# A helical minibinder against a YceI-like protein

The target was a lipid/polyisoprenoid-binding YceI-like domain-containing protein from Balneolaceae, or possibly one domain of it.

Target sequence: MYKSISALILTLLLSTAVFSQTYTIVPDESEIIVWGTSNVHDWEAPAEEFSGSATIELADDSLVSITSLEFSVVAEEINSGKGGMDKRIDDALKVNKHKNITFVLTDITDVESSTLTANGELSIAGVTKNVQMKVEYQLQADGTILFNGKQNIDMTEFNIDPPTAVFGTIKAGEKVDVEFNAKFAQ

Starting binder, 90 residues: SDEEEFEELLNMLENGEDNEETMKKVLRAMFKIIKKVKDDKEFMKKISDLLDQMMDLEDEGAPLKEKKRIFKKAVPKNIKELEKKIKELQ

Predicted complex (target, then binder):
């Protein structure tokens, strides 16, 4: 009798050590915004179409690890709301040839109660670079996870020439900030 | 001054320097002036709307005459507003 109880207890302890679960981004409750500069004024271009999934390990209501994460933005759906500017954004991103901007996680480090460091491969306009991001996260009572961050991107590192317009008199800055406020749900 | 340079270039544009290079110079001179009021959101919106119109004409392959017409129609009004705003700060 007590041998069977001992085996059951050991089995339960093993089954509660770490839970690995699949999460998907909730687009309607998330936002990705590109913040840029120019010689005339600052600009913003929200990403209107994106998707993502992650496999996340939890223990005792704590984030232990992220074993995989993929995130994709439809490049043509990064829009400032101004037609002339949006055309130049599309041309700079080469959207006809490279439909998606992607991030693929390689590992995380420095996992703390509300922050982590994410390392991954960022692909823009056919160029892939390793990037490191400091990310804030929050486990929600409803089982969702919020991720927040801002990443500075130098477009010239991706062989993207900053857009120009109006006889070359308007030039976008070479660097943009990508802000993300992403909700992931099971 | 930047204002004197802009007015001189505008005069050249109005009186027969009807080429792309003159238009570039006028635009660059204008940008120097508008930096002084870049924090005025209402004024910068008017400038942004003008530049959007210029971009649309550029994308449509519009001739230089049409780009010049839109610019000359809008820019003097905006610069007069800018000059008034600068005087009010003094």
């Amino acid at each position: 009798m007590y041998k069977s109880i001992s085996a059951l207890i050991l089995t339960l302890l093993l089954s509660t050590a770490v839970f690995s679960q699949t999460y998907t981004i909730v687009p309607d409750e998330s936002e990705i915004i590109v913040w840029g500069t120019s010689n005339v004024h600052d600009w913003e271009a929200p990403a209107e179409e994106f998707s993502g999934s992650a496999t996340i390990e939890l223990a005792d209501d704590s984030l232990v690890s992220i074993t995989s994460l993929e995130f994709s933005v439809v490049a043509e759906e990064i829009n400032s709301g101004k037609g002339g500017m949006d055309k130049r954004i599309d041309d700079a991103l080469k959207v006809n040839k490279h439909k998606n901007i992607t991030f693929v996680l390689t590992d995380i480090t420095d996992v703390e109660s509300s922050t982590l460091t994410a390392n991954g491969e960022l692909s823009i306009a056919g160029v892939t670079k390793n990037v490191q991001m400091k990310v804030e996260y929050q486990l929600q009572a409803d089982g969702t996870i919020l991720f927040n961050g801002k990443q500075n991107i130098d477009m010239t590192e991706f062989n993207i020439d900053p857009p120009t317009a109006v006889f070359g008199t308007i030039k976008a800055g070479e660097k943009v900030d990508v802000e993300f406020n992403a909700k992931f749900a099971q | 001054s930047d204002e004197e340079e802009f007015e001189e270039l505008l005069n050249m544009l109005e009186n027969g320097e009807d080429n792309e290079e003159t238009m570039k110079k006028v635009l660059r001179a204008m940008f120097k002036i508008i930096k002084k009021v870049k924090d005025d959101k209402e004024f910068m919106k008017k400038i942004s709307d003008l530049l959007d119109q210029m971009m649309d004409l550029e994308d449509e392959g519009a001739p230089l005459k049409e780009k010049k017409r839109i610019f000359k129609k809008a820019v003097p009004k905006n610069i007069k507003e800018l000059e008034k705003k600068i005087k009010e700060l003094q």

The site on the target comprised a loop around Val40, a basic and largely helical stretch from Lys82 to Arg88, and a mostly hydrophobic loop from Ala165 to Ile170. All complexes described here were computed models, and all binding outcomes were predictions rather than measurements.

## Helix 3 and the target's backbone

The first replacement, D56L, altered binder Asp56, which only grazed target Gly84. Engineered into the starting design, it was predicted to tighten binding, and the variant became the current lead. Leu56 lay against target Gly83 and Gly84, while binder Asp52 gained contact with Gly84 and a hydrogen bond to the Gly83 backbone. Glycines leave the main chain exposed, and leucine probably covered that surface better than aspartate.

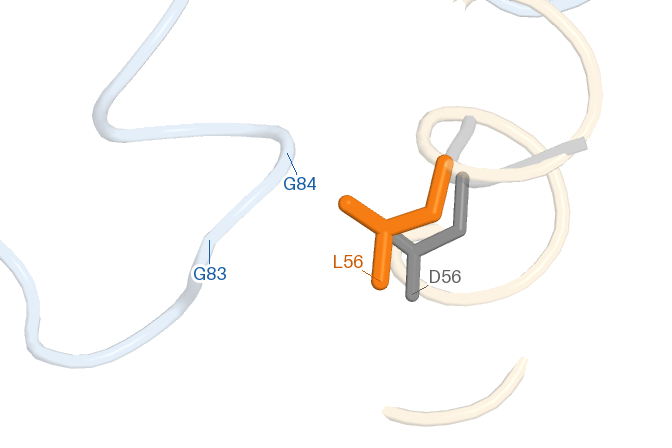
D56L beside target Gly83 and Gly84, with the old side chain gray, the new one orange and target residues blue. These views use one predicted model apiece and draw its polar contacts as dashes; only those that persist from model to model count as bonds in the text.

E58R replaced binder Glu58, which formed a salt bridge with target Arg88 and hydrogen bonds to the backbone of Val166 and Phe167. The variant was expected to bind far less avidly than the current lead, and no reliable complex emerged. Arginine presumably repelled Arg88 and could not accept hydrogen bonds from the backbone amides.

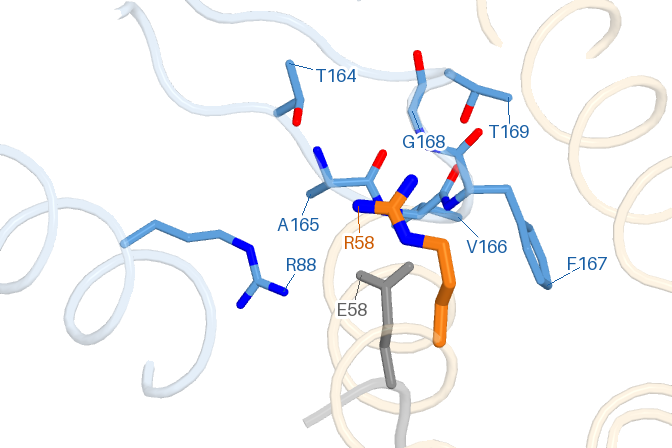
E58R laid onto the earlier design's pose, near target Arg88, Val166 and Phe167.

F31Y/K35H/E58W changed the same glutamate along with Phe31, which rested on target Val40, Thr169 and Ile170, and Lys35, which brushed target Asn39. Set against the current lead, the variant was a much weaker predicted binder. Its placement was uncertain. Losing the carboxylate may have been enough, although the other replacements could also have contributed.

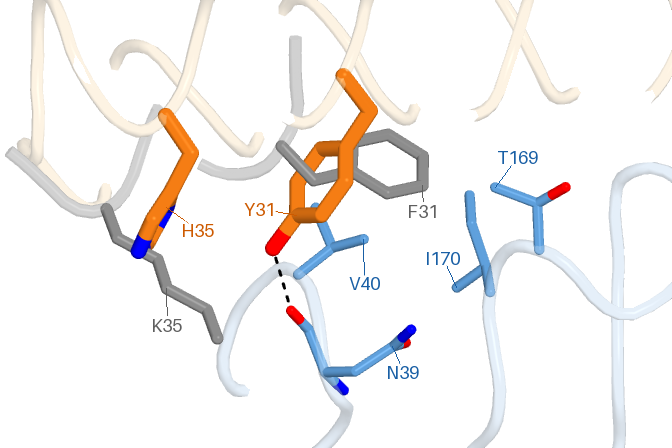
F31Y and K35H with target Asn39, Val40, Thr169 and Ile170.

In D52H/K67I, the outgoing Asp52 had touched target Lys82 and Gly84 and hydrogen-bonded to the backbone of Gly83, Gly84 and Met85; binder Lys67 had touched target Phe167. In predicted binding, the advantage went heavily to the current lead. His52 met target Lys82 and Gly83 without those hydrogen bonds. Ile67 still reached Phe167, but binder Leu27 lost that contact and Leu56 left Gly84. Aspartate suits the free amides at the start of a helix, so its removal was the likelier cause.

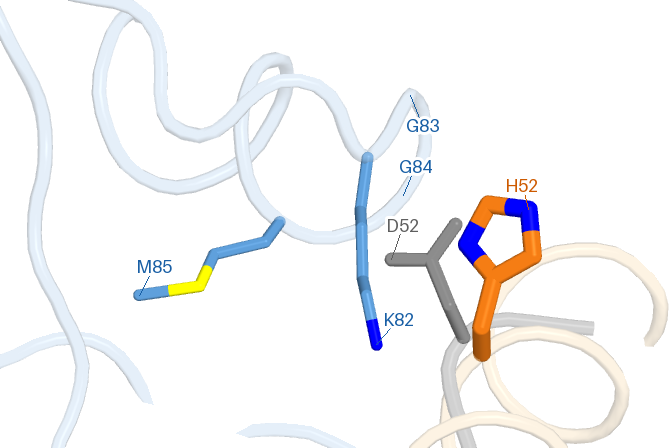
D52H beside target Lys82, Gly83, Gly84 and Met85.

E58V put a small hydrophobic residue in place of the glutamate linking target Arg88 to the Val166–Phe167 backbone. Introduced into the current lead, it sharply loosened modelled binding and left no dependable pose. Since valine brought no positive charge, the missing carboxylate offered the simplest explanation for all the results at binder position 58.

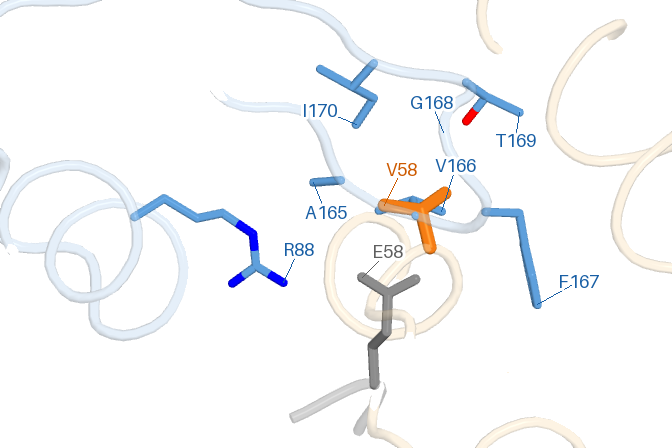
E58V superimposed on the earlier design's pose, with target Arg88, Val166 and Phe167.

D52K reversed the charge of the binder aspartate that engaged the target backbone from Gly83 to Met85. The variant was predicted to bind much less avidly than the current lead and could not be placed with confidence. Lysine cannot accept those hydrogen bonds and was probably unwelcome beside target Lys82.

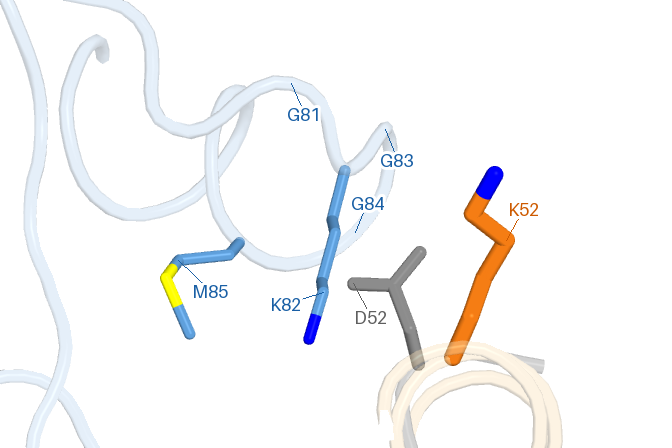
D52K laid onto the earlier design's pose, beside target Gly81 through Met85.

## Around the target's hydrophobic loops

K67F/N78L replaced binder Lys67, which leaned on target Phe167, and Asn78, which had no persistent target contact. Compared with the current lead, the variant was a stronger predicted binder, and both replacements were kept. Phe67 retained the Phe167 contact, binder Leu27 lost it, and Glu58 added packing against target Val166. An aromatic partner plausibly suited Phe167, but its contribution could not be separated from that of Leu78.

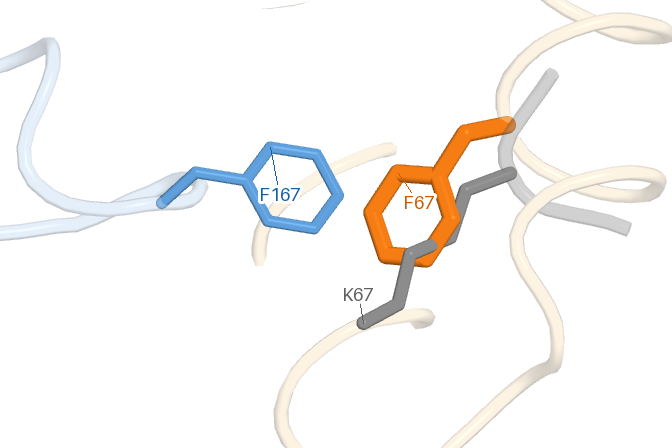
K67F next to target Phe167.

F31K/L51V/M55K altered a group of hydrophobic binder residues. Phe31 and Leu51 shared target Val40 and Ile170, while Met55 touched target Gly84, Arg88 and Ala165. The computed comparison favored the current lead by a wide margin. No credible binding geometry remained, perhaps because charged lysines were costly to bury in a largely nonpolar patch.

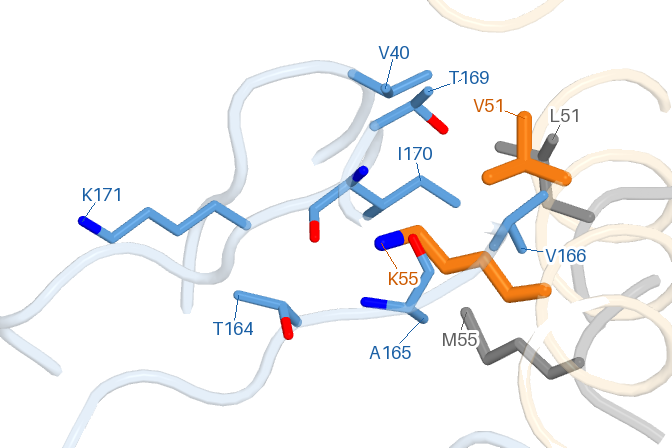
M55K and L51V overlaid on the earlier design's pose, near target Val40, Ala165 and Ile170.

I33H/L51V again shortened Leu51, which spanned target Val40 and Ile170, and also replaced binder Ile33, which made no lasting target contact. Built into the current lead, the pair was predicted to loosen binding. Val51 kept Ile170 but lost Val40, and binder Asp52 lost its hydrogen bond to target Gly83. New contacts from binder Lys35, Met55 and Glu58 apparently did not compensate. Valine may have been too short, though His33 could also have disturbed the binder's fold.

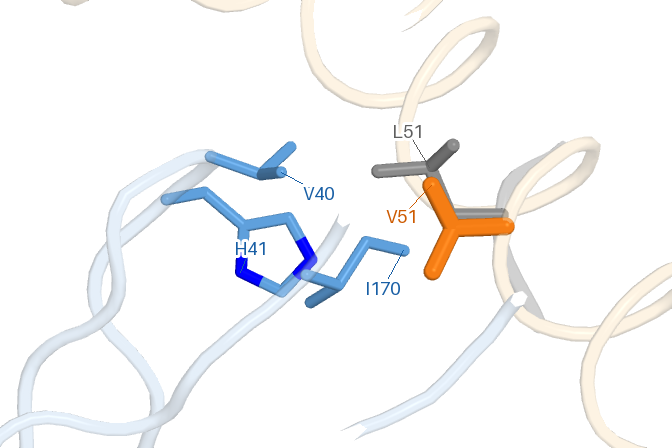
L51V with target Val40, His41 and Ile170.

E20P replaced Glu20, which touched target Phe167 from the early part of binder helix 2. The variant was expected to bind far less avidly than the current lead, and its position on the target was unresolved. Proline may have altered the local backbone geometry or lacked the reach to flank the ring.

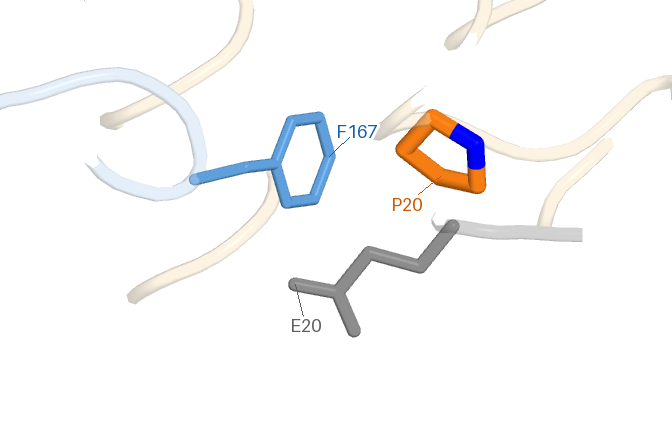
E20P laid onto the earlier design's pose, beside target Phe167.

## The contact face and the helices behind it

E3L/L50Y/Q53E changed Glu3 in binder helix 1 and Leu50 and Gln53 in helix 3, none of which consistently touched the target. Set against the current lead, the variant was a stronger binder in the models and took its place. The new residues also stayed out of contact. However, binder Leu27 regained target Val166 and Phe167 and Ile34 reached Val40, while Ser48 left His41. A small adjustment of the helices was plausible, but no single replacement could be credited.

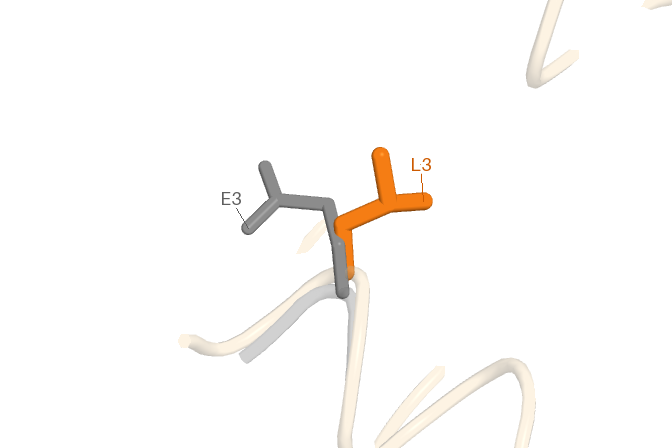
E3L, with no target residue close enough to be drawn.

F31K, tried alone, removed the binder ring that lay across target Val40, Thr169 and Ile170. Predicted binding strongly favored the current lead, and the variant found no trustworthy pose. This replacement was thus damaging by itself, probably because a flexible, charged chain could not stand in for a broad nonpolar surface between the loops.

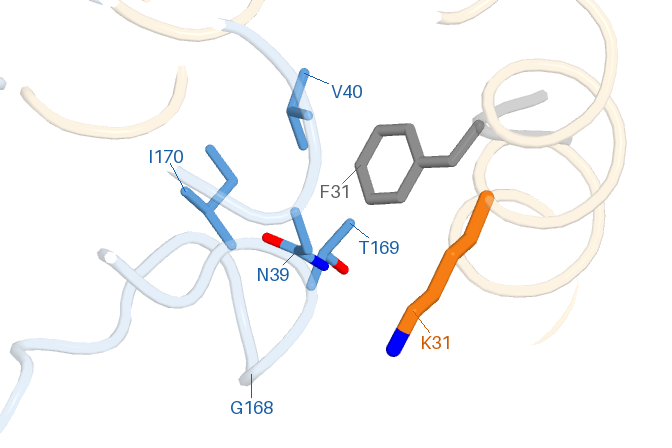
F31K with target Val40, Thr169 and Ile170.

F71L reduced the size of Phe71, a residue of binder helix 4 without sustained target contact. Engineered into the current lead, it tightened predicted binding and was carried forward. Leu71 likewise stayed off the target, and binder Leu27 lost its contact with target Val166. The contacts did not explain the gain.

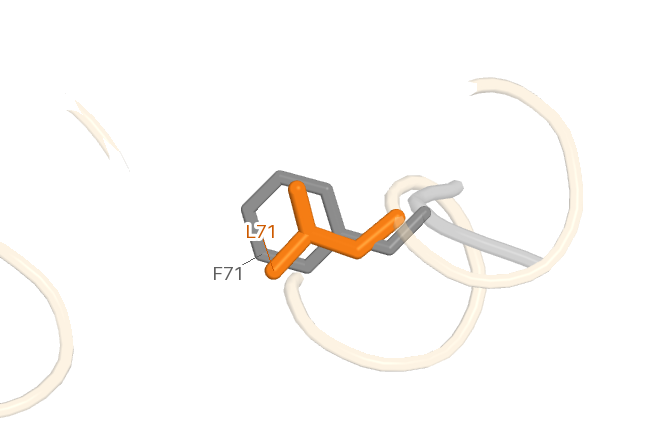
F71L, with no target residue near enough to appear.

## Between the target's Val40 loop and basic helix

I34S/S48T/D52S replaced Ile34, which touched target Val40; Ser48, which hydrogen-bonded to target Lys82; and Asp52, which capped the target helix. The variant was predicted to bind much less avidly than the current lead. Thr48 kept its hydrogen bond and added target His41, but Ser34 lost Val40, Ser52 bonded only to the Gly84 backbone, and binder Leu56 left Gly83. An incomplete cap and reduced hydrophobic contact may both have mattered.

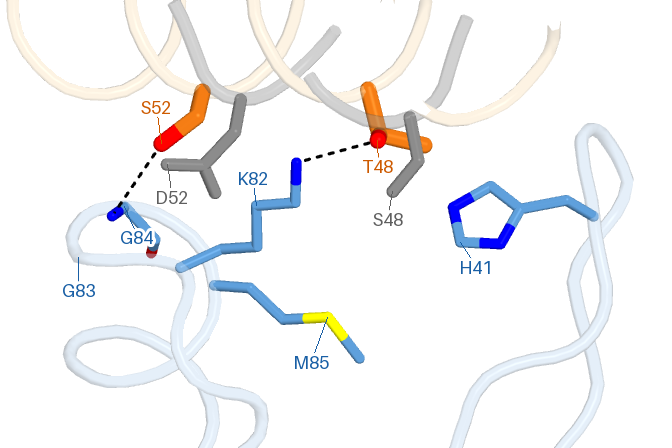
D52S and S48T with target His41 and Lys82 through Met85.

M23R/F31M/M44K changed Met23, which adjoined target Phe167; Phe31, which bridged the target's loops; and Met44, which touched target His41. Relative to the current lead, the variant was a far weaker predicted binder. Arg23 only skimmed Phe167, Met31 kept target Thr169 and Ile170 but lost Val40, and Lys44 disengaged. Binder Ile47 picked up Val40 and His41, while other helix 2 contacts with Phe167 and Thr169 disappeared. The combined loss of nonpolar packing was the likely cause.

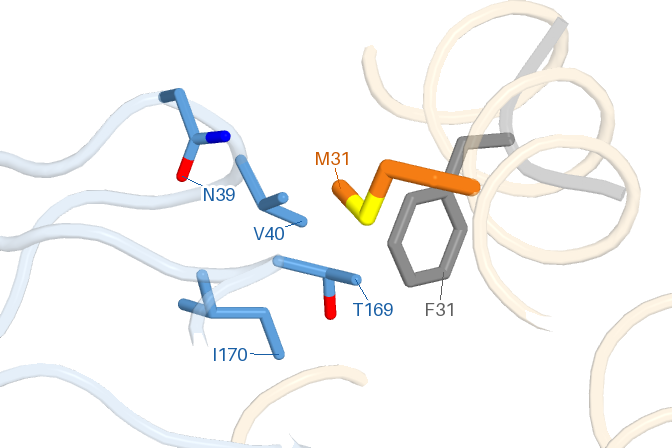
F31M with the old binder laid onto the new pose, near target Val40, Thr169 and Ile170.

F31K/D52K/D59E replaced the binder's loop-bridging Phe31 and helix-capping Asp52, together with Asp59, which touched target Lys87 and formed a salt bridge with Arg88. In computed binding, the current lead held a large advantage, and no well-defined complex formed. Each lysine had been strongly unfavorable alone, so little could be inferred about Glu59.

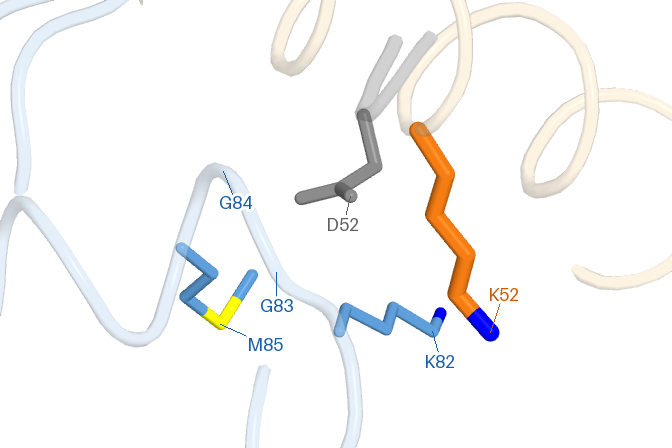
D52K superimposed on the earlier design's pose, with target Lys82 through Met85.

## The interface as a whole

The best design was the lead produced by F71L, carrying E3L/L50Y/Q53E/D56L/K67F/F71L/N78L. It was predicted to bind far better than the starting design, and its interface was modelled with confidence.

Final sequence: SDLEEFEELLNMLENGEDNEETMKKVLRAMFKIIKKVKDDKEFMKKISDYLDEMMLLEDEGAPLKEFKRILKKAVPKLIKELEKKIKELQ

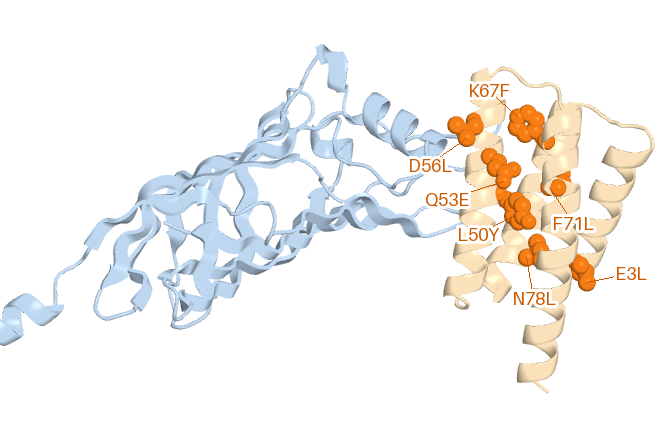
The final complex, with the target pale blue, the binder pale orange and side chains that differ from the start as orange spheres.

The predictions favored carboxylates placed against exposed target backbone: Asp52 at the start of the Gly83 helix, and Glu58 between Arg88 and the Val166–Phe167 loop. Binder Asp49 and Asp59 added salt bridges to target Lys82 and Arg88, respectively, though neither was tested alone.

Around these anchors, the models preferred substantial nonpolar side chains. Binder Phe31 and Leu51 spanned target Val40 and Ile170, Leu56 covered the target glycines, and Met23, Leu27, Leu64 and Phe67 surrounded target Phe167, flanked by binder Glu20 and Lys24. Some replacements away from the contact face also helped, for less evident reasons. The predictions argued against giving up the carboxylate at binder position 52 or 58, placing lysine at 31 or proline at 20 and, less certainly, shortening Leu51 or putting positive charges in place of the interface methionines.